# Edits to an antibody Fv against a bacterial cupin domain-containing protein

A glutamate in a loop, ringed by heavy-chain side chains, marks this site on the target, a bacterial cupin domain-containing protein. Beside it, strands bearing both charged and hydrophobic residues face the light chain. All structures and binding outcomes here come from computation, not from experiment.

Target sequence: MIDHEENIKSIELRGDSLKNIKKQILIGPKDGFNGYMRMFTIGENGYTPYHTHDWYHVNYVTEGKGILRLGETENKLEKGSIAYVSPGMKHQFINTGKGDLKLLCLVPEKGDSY

Starting Fv: VH: DVQLQESGPSLVKPSQTLSLTCSVTGDSIANSSGSWIRKFPGNRLEYMGYVSYDGGTKYNPSLKSRISITRDTSKNQYYLDLNSVTTEDTATYYCANDFLNYWGQGTLVTVSA VL: DIVLTQSPATLSVTPGNSVSLSCRASQSIDDFLHWYQQKSHESPRLLIKYAKVLMSGIPSRFSGSGSGTDFTLSINSVETEDFGMYFCQQSDNYPYTFGGGTKLEIK

Here is the predicted structure of the unmutated complex.
């Protein structure tokens, strides 16, 4: 399988603990992958929940600037930043720049709970 | 939503230990950090320290090891102990969650003979 | 410790006018500067994190700017509910520190 992110449907996420987030499922089990490769687009002033879950995710920042809160640390993000978030690690991505903060997010199959 | 509420004595004598409880509802503290902050008369705020979700602690050096912050995840509570208090420890004490996102309403503690 | 100097100490304003509150750090703190509002007998309320990120539920008349050492909280068209104390706080270096506050009061 080969495709382009521009062809993948974006879903706007809604909730009280997050702001201005769109998600694309780029690759998943329907393609034979044992997990999901997702793109998150966090708009200006946007952020993910500051939360935990019992699965890992791997992140790669493709565009923008922001902060990753990882446990008790606050870590600057820029294009090319990488992160491994272990199961149970409390974390939050925050867009602190102009324009979008975009990041790939790889999770195991149980990790795409929306 | 997360809610925090401080409780404990409103009056403590000099040289005693100030002990406060922070009760948390709306989320489990097992995966959160708790901070203590105090506001002195005259509106000066001082960050006192935290206990992390993994149980680690970090304290403001200005408290010179008089401080202990602990938690009980089964009761969903944080605790502050401040030893050997003086009248200079008179303040409103707040607890707050991760990165000071949500604060309790505060509790005034007066240190007086 | 990083000293945050807020000015003015008191700012009197007629509702409907716009104001700017200043916070200056004793050394660069990048974007690690946060703004809180505290009204009488209430908990501090986080308004803005990382200098510019407006928290959910905070009115859009609030905005933040600056980086490094000089930071500004702006309130466009002040409403009567905005009167109270405003504090800046830095998280760049331990221990975290707060500014001395600006009291926003009705003129």
């Amino acid at each position: 399988m080969i495709d382009h992110e521009e062809n993948i449907k974006s879903i706007e996420l809604r909730g009280d603990s997050l702001k201005n987030i769109k998600k694309q499922i780029l690759i998943g089990p329907k393609d034979g992958f044992n997990g999901y490769m997702r793109m998150f687009t966090i708009g200006e002033n946007g952020y993910t929940p500051y939360h935990t879950h019992d699965w890992y995710h791997v992140n790669y920042v493709t565009e923008g600037k922001g902060i990753l809160r990882l446990g008790e640390t606050e870590n600057k993000l820029e294009k090319g930043s990488i992160a491994y978030v272990s199961p149970g690690m409390k974390h939050q991505f925050i867009n602190t720049g102009k324009g979008d903060l975009k990041l790939l997010c790889l999770v195991p199959e149980k990790g795409d709970s929306y | 939503d997360v809610q925090l509420q401080e409780s404990g004595p409103s009056l403590v004598k000099p040289s005693q230990t100030l002990s406060l409880t922070c009760s948390v509802t709306g989320d489990s503290i097992a995966n959160s950090s708790g901070s203590w902050i105090r506001k002195f008369p005259g509106n000066r705020l001082e960050y006192m320290g935290y206990v992390s979700y993994d149980g680690g602690t970090k304290y403001n050096p200005s408290l010179k090891s008089r401080i202990s912050i602990t938690r009980d995840t089964s009761k969903n509570q944080y605790y502050l102990d401040l030893n050997s208090v003086t009248t200079e420890d008179t303040a409103t004490y707040y607890c707050a969650n991760d990165f000071l996102n949500y604060w309790g309403q505060g509790t005034l503690v007066t240190v007086s003979a | 410790d990083i000293v945050l100097t807020q000015s003015p100490a008191t700012l009197s304003v007629t509702p409907g006018n716009s104001v700017s509150l200043s916070c200056r750090a004793s050394q660069s703190i990048d974007d690690f500067l946060h703004w809180y509002q505290q009204k009488s007998h209430e908990s501090p309320r986080l308004l803005i994190k990382y200098a510019k990120v407006l928290m959910s539920g905070i009115p859009s008349r609030f905005s933040g700017s600056g980086s490094g050492t000089d930071f500004t909280l702006s309130i466009n068209s002040v409403e009567t509910e905005d009167f109270g104390m405003y504090f800046c706080q830095q998280s760049d270096n331990y221990p975290y520190t707060f500014g001395g506050g600006t009291k926003l009061e009705i003129k």

Numbering is sequential along each chain. The loop glutamate, target E72, accepts hydrogen bonds from heavy-chain S33 and S52, while light-chain Y50 lies across the strands and hydrogen-bonds to target R69 and E74. Each trial is compared with the parent, the best design so far.

## Trial 1: light-chain D30->E

Predicted binding after light-chain D30->E is sharply reduced. The CDR-L1 aspartate forms a salt bridge with target K76, whereas the variant cannot be placed reliably. Since the charge is retained, the extra length may be the difficulty. The edit is dropped.

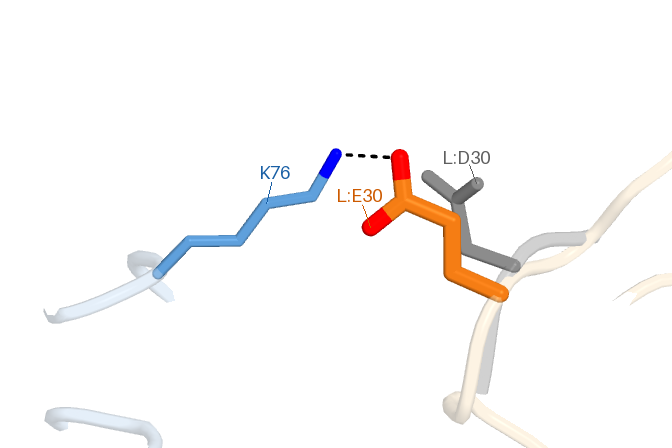
Light-chain D30->E beside target K76, with the old side chain gray, the new one orange and target residues blue. Each close-up shows one of several predicted models, with close polar atoms joined by dashes; the discussion ignores those that don't recur across predictions.

## Trial 2: heavy-chain D98->F

The modelled interface after heavy-chain D98->F is plausibly more stable. This CDR-H3 position gives up contact with target Y50 and a salt bridge with K90, and rests against target E72 instead. Heavy-chain Y53 also loses contact with target G71. Aromatic packing on the loop apparently outweighs these losses, and the variant becomes the parent.

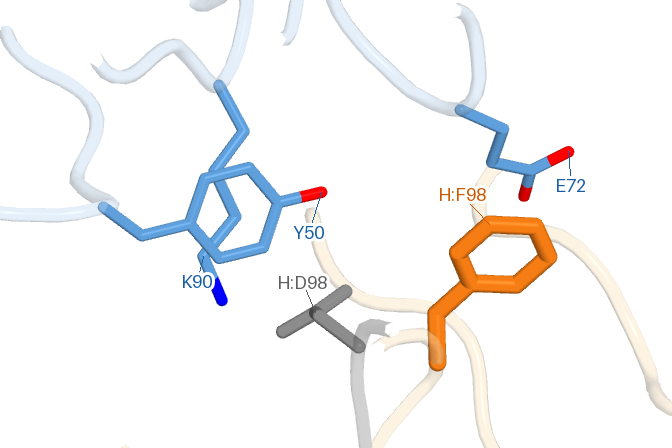
Heavy-chain D98->F with target Y50, E72 and K90.

## Trial 3: heavy-chain S33->T

When heavy-chain S33->T is introduced, the complex is predicted to be much weaker. The CDR-H1 serine lies against target E72 and hydrogen-bonds to it; with threonine, no dependable arrangement emerges. The hydroxyl survives, so the added methyl may crowd the site. Serine stays.

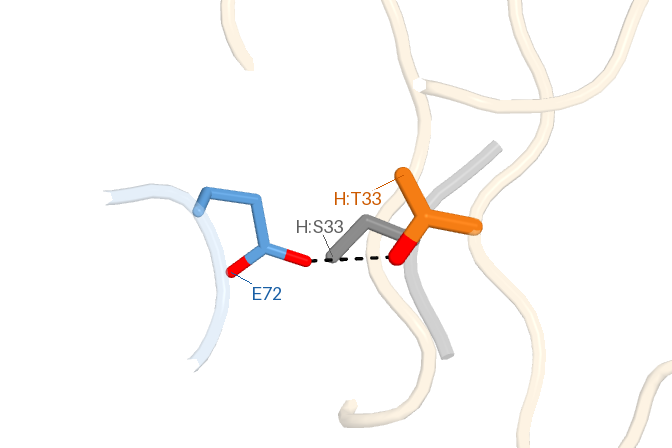
Heavy-chain S33->T with target E72.

## Trial 4: heavy-chain S52->N and light-chain S91->K

With heavy-chain S52->N and light-chain S91->K, the Fv ends up binding far worse in the model. The serines hydrogen-bond to target E72 and E74, respectively, and the variant has no convincing placement. Lysine complements glutamate in charge, but either larger side chain may fit poorly. Neither edit is kept.

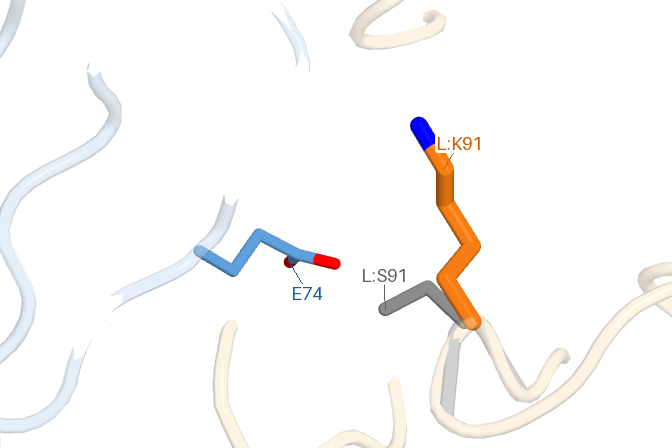
Light-chain S91->K with target E74, the variant superimposed on the parent's pose.

## Trial 5: heavy-chain N101->D and light-chain M55->E

Introduced together, heavy-chain N101->D and light-chain M55->E greatly improve predicted binding. In CDR-H3, the asparagine has no lasting target contact, but aspartate forms a salt bridge with target R69. In CDR-L2, the methionine grazes target K19 and Y47, and glutamate grazes only Y47. Light-chain K52 also gains packing and a backbone hydrogen bond with target T96.

Target R69 lies near the like-charged light-chain K49, so added negative charge plausibly suits this region, although neither edit can be credited alone. Both enter the parent.

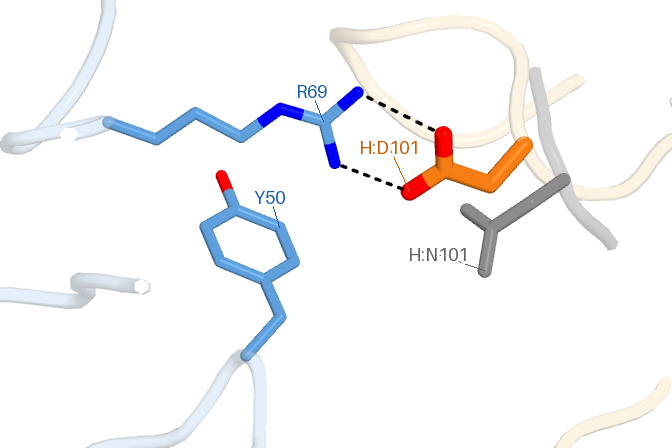
Heavy-chain N101->D with target Y50 and R69.

## Trial 6: heavy-chain Y50->H

The model gives essentially unaltered binding for heavy-chain Y50->H. This CDR-H2 position trades packing against target E72 for a hydrogen bond to it, apparently an even exchange. The parent keeps tyrosine.

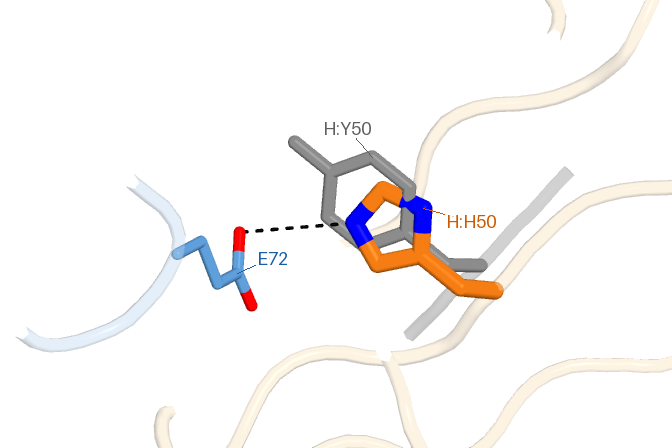
Heavy-chain Y50->H with target E72.

## Trial 7: light-chain K49->D and V53->H

Computed binding after light-chain K49->D and V53->H is greatly reduced. The framework lysine contacts target Y47 near R69, and the CDR-L2 valine nestles among target N45, Y47, I94 and T96. The variant's position is uncertain, so contacts cannot show which edit is responsible. Both are dropped.

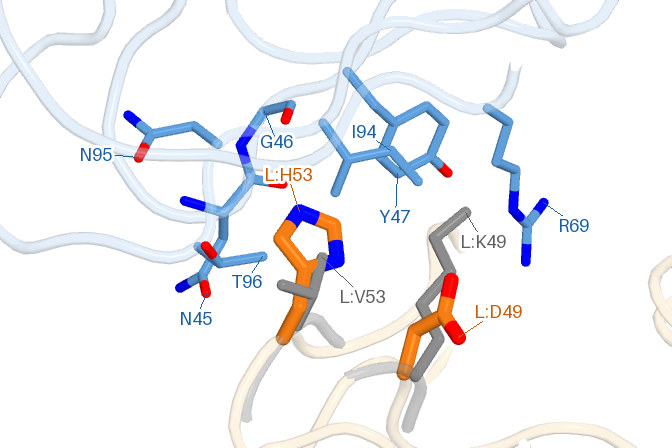
Light-chain V53->H and K49->D, overlaid on the parent's pose, with target residues including Y47, R69, I94 and T96.

## Trial 8: heavy-chain F99->S and light-chain D30->V

The interface after heavy-chain F99->S and light-chain D30->V is expected to be far less stable. The CDR-H3 phenylalanine touches target Y50, R69, E72 and E74, while the aspartate pairs with target K76. No trustworthy complex results, perhaps through loss of the ring, the charge or both. The parent stands.

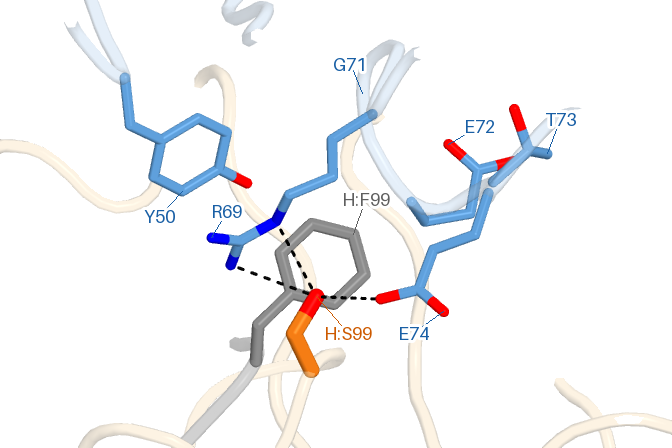
Heavy-chain F99->S with target residues including Y50, R69, E72 and E74.

## Trial 9: light-chain K49->E

When light-chain K49->E is introduced, the modelled complex is much weaker. An acid might seem a better neighbour for target R69, yet the variant finds no reliable orientation. Lysine's packing against target Y47 may matter, or the parent's newly added acids may leave this region intolerant of another. Lysine stays.

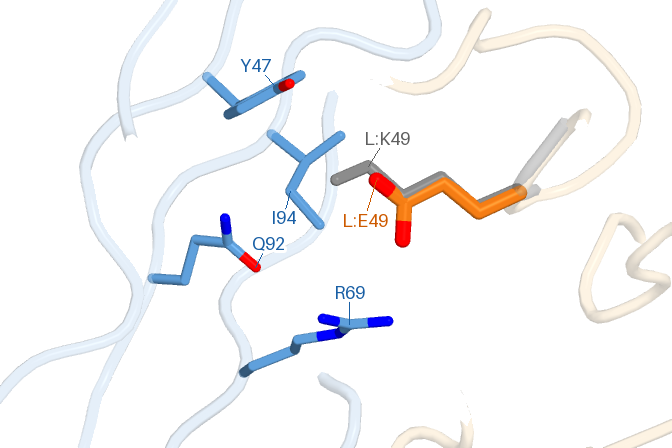
Light-chain K49->E, overlaid on the parent's pose, with target Y47, R69, Q92 and I94.

## Trial 10: light-chain L54->P and S91->T

As for light-chain L54->P and S91->T, the Fv is predicted to bind about as well as before. Proline preserves the hydrogen bond from the light-chain backbone to target K19 and adds contact with target N45. Threonine retains the CDR-L3 hydrogen bond to target E74, consistent with a small hydroxyl sufficing there. Light-chain K52 loses its bond to the target T96 backbone, possibly offsetting any gain. Neither edit is kept.

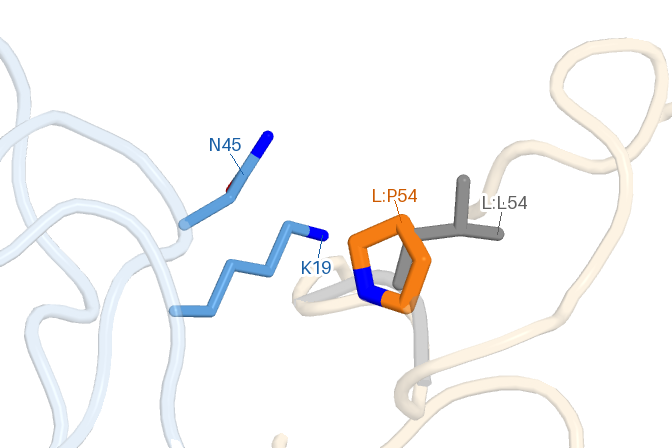
Light-chain L54->P with target K19 and N45.

## Trial 11: light-chain F32->W and V53->I

Introduced into the parent, light-chain F32->W and V53->I impair predicted binding. Tryptophan meets target I67, E74 and K76 as phenylalanine does, while isoleucine keeps valine's contacts except target I94. Extra bulk reaches no new partners and may disturb the fit at either position. Both edits are dropped.

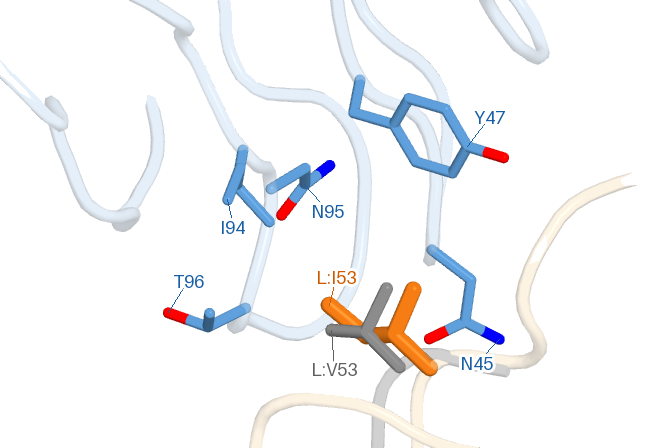
Light-chain V53->I with target N45, Y47, I94, N95 and T96.

## Trial 12: heavy-chain F98->R and light-chain K52->Y

The model indicates impaired binding for heavy-chain F98->R with light-chain K52->Y. Arginine replaces ring packing on target E72 with a salt bridge and a hydrogen bond to its backbone. Heavy-chain S33 loses its packing there, while heavy-chain Y53 regains target G71. The new tyrosine preserves lysine's contacts with target T96. The polar gains may not repay the lost packing, though the edits are not separated. The parent stands.

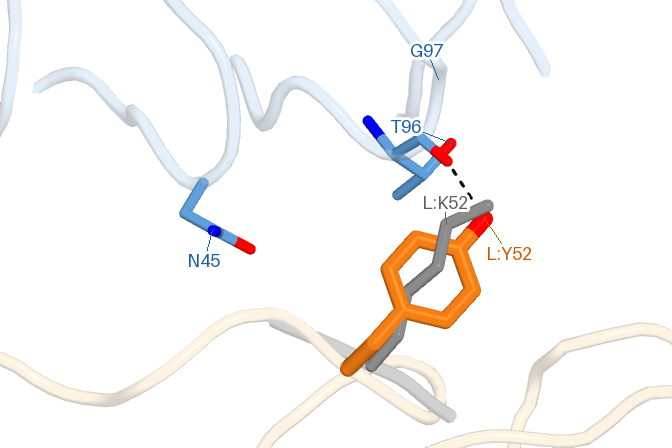
Light-chain K52->Y with target N45, T96 and G97.

## Trial 13: light-chain F32->Q

Predicted binding after light-chain F32->Q falls steeply. The CDR-L1 ring covers target I67, E74 and K76; with glutamine, the Fv docks differently and this position meets target Y47. The ring probably helps seat the light chain on the strands, and it is retained.

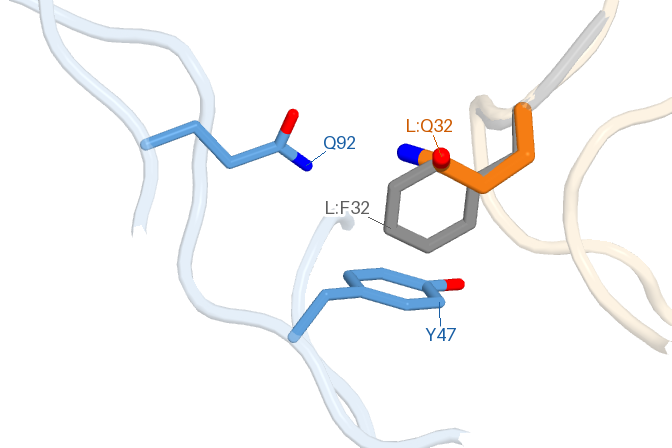
Light-chain F32->Q with target Y47 and Q92, the parent superimposed on the new pose.

## Trial 14: heavy-chain S52->H and Y53->M

The computed interface after heavy-chain S52->H and Y53->M is far less stable. Histidine keeps serine's hydrogen bond to target E72 and adds packing. Methionine, however, only brushes E72, where tyrosine lies against both target E72 and M89. Heavy-chain Y50 also loses its contact with that glutamate, suggesting a looser CDR-H2 enclosure. Neither edit is kept.

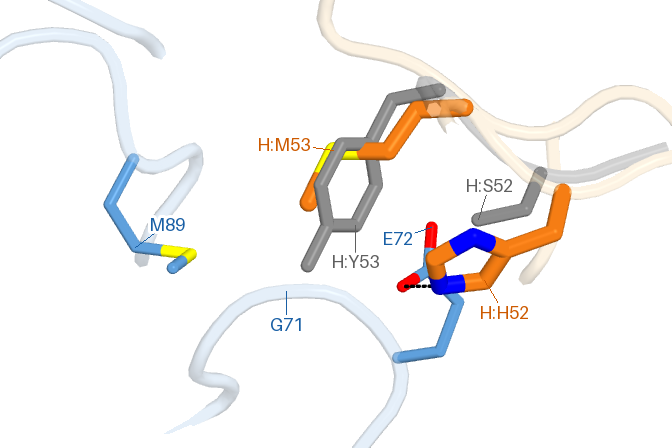
Heavy-chain Y53->M and S52->H with target G71, E72 and M89.

## Trial 15: heavy-chain F98->D and light-chain D92->S

When heavy-chain F98->D and light-chain D92->S are introduced, the predicted complex is much weaker. The restored aspartate leaves target E72 for a salt bridge with K90 and a hydrogen bond to target Y50. Light-chain position 92, in CDR-L3, has no persistent target contact either way. Trial 2 points to the lost ring, although an indirect light-chain effect is possible. Both edits are dropped.

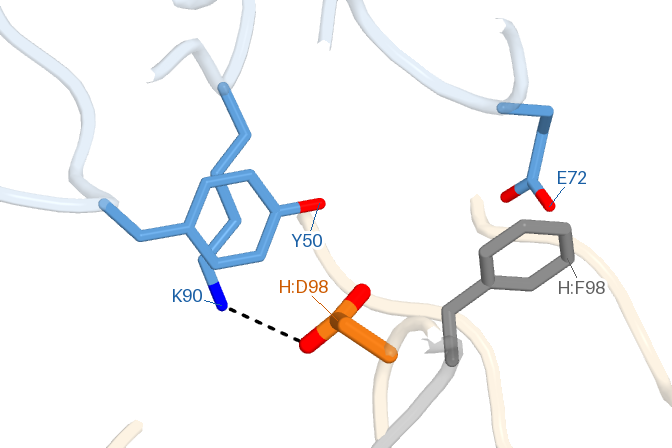
Heavy-chain F98->D with target Y50, E72 and K90.

## Trial 16: heavy-chain F98->D and light-chain P95->K

With heavy-chain F98->D and light-chain P95->K, the Fv ends up binding far worse in the model. Aspartate again exchanges target E72 for target Y50 and K90, and neither residue at light-chain position 95 steadily engages the target. The shared reversion is a likely contributor, though removing proline could also reshape CDR-L3. The parent stands.

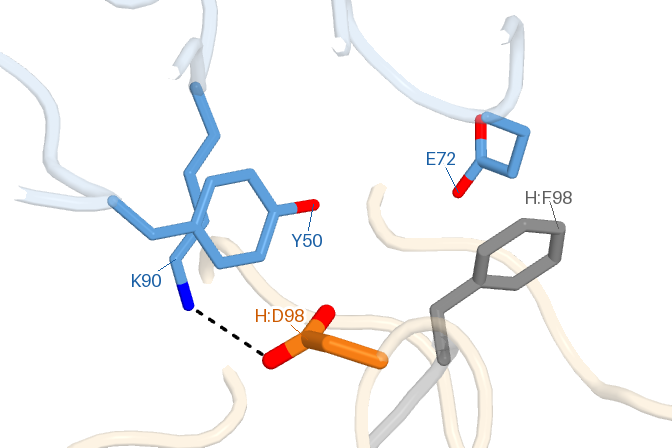
Heavy-chain F98->D beside target Y50, E72 and K90.

## Trial 17: light-chain S56->V

Introduced into the parent, light-chain S56->V has no appreciable effect on predicted binding. The CDR-L2 backbone keeps its hydrogen bond to target Y47, and valine adds packing against target K19 and Y47. The contacts do not explain why this brings no gain. Serine stays.

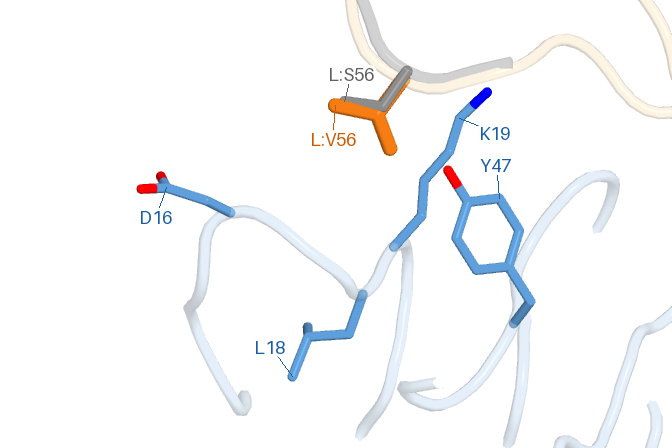
Light-chain S56->V with target D16, L18, K19 and Y47.

## The design with heavy-chain D98->F and N101->D and light-chain M55->E

The best design comes from trial 5. Its interface is modelled with confidence, and its predicted binding is far better than that of the starting Fv.

Final Fv: VH: DVQLQESGPSLVKPSQTLSLTCSVTGDSIANSSGSWIRKFPGNRLEYMGYVSYDGGTKYNPSLKSRISITRDTSKNQYYLDLNSVTTEDTATYYCANFFLDYWGQGTLVTVSA VL: DIVLTQSPATLSVTPGNSVSLSCRASQSIDDFLHWYQQKSHESPRLLIKYAKVLESGIPSRFSGSGSGTDFTLSINSVETEDFGMYFCQQSDNYPYTFGGGTKLEIK

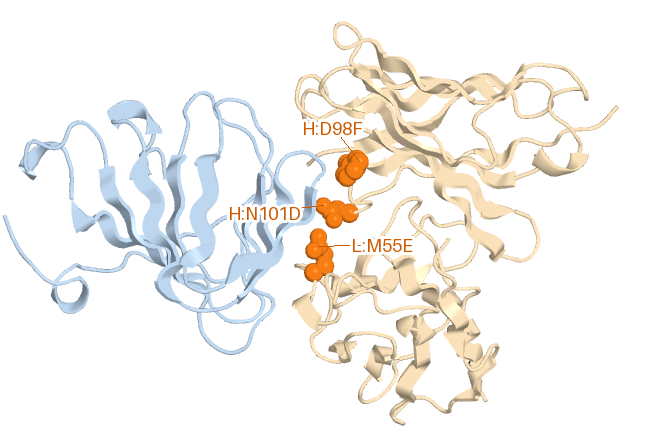
The whole final complex, with the target pale blue, the Fv pale orange and side chains that differ from the start as orange spheres.

The predictions favor enclosing target E72 with small hydrogen-bond donors at heavy-chain 33 and 52 and aromatic rings at heavy-chain 50, 53, 98 and 99. At heavy-chain 98, phenylalanine fares better than a salt-bridging aspartate, and target K90 still pairs with heavy-chain D27 in the final model. The favored charges are aspartate at heavy-chain 101 facing target R69, together with glutamate at light-chain 55, lysine at light-chain 49, and a short acid at light-chain 30 facing target K76.

Across the strands, the preferred design keeps the rings of light-chain F32 and Y50, a compact valine at light-chain 53, and a small hydroxyl at light-chain 91 for target E74. Light-chain 54 and 56, which bond through their backbones, appear more permissive. The predictions disfavor removing interface rings, placing an acid at light-chain 49, and enlarging closely fitted residues such as heavy-chain S33 and light-chain D30, even by a single carbon.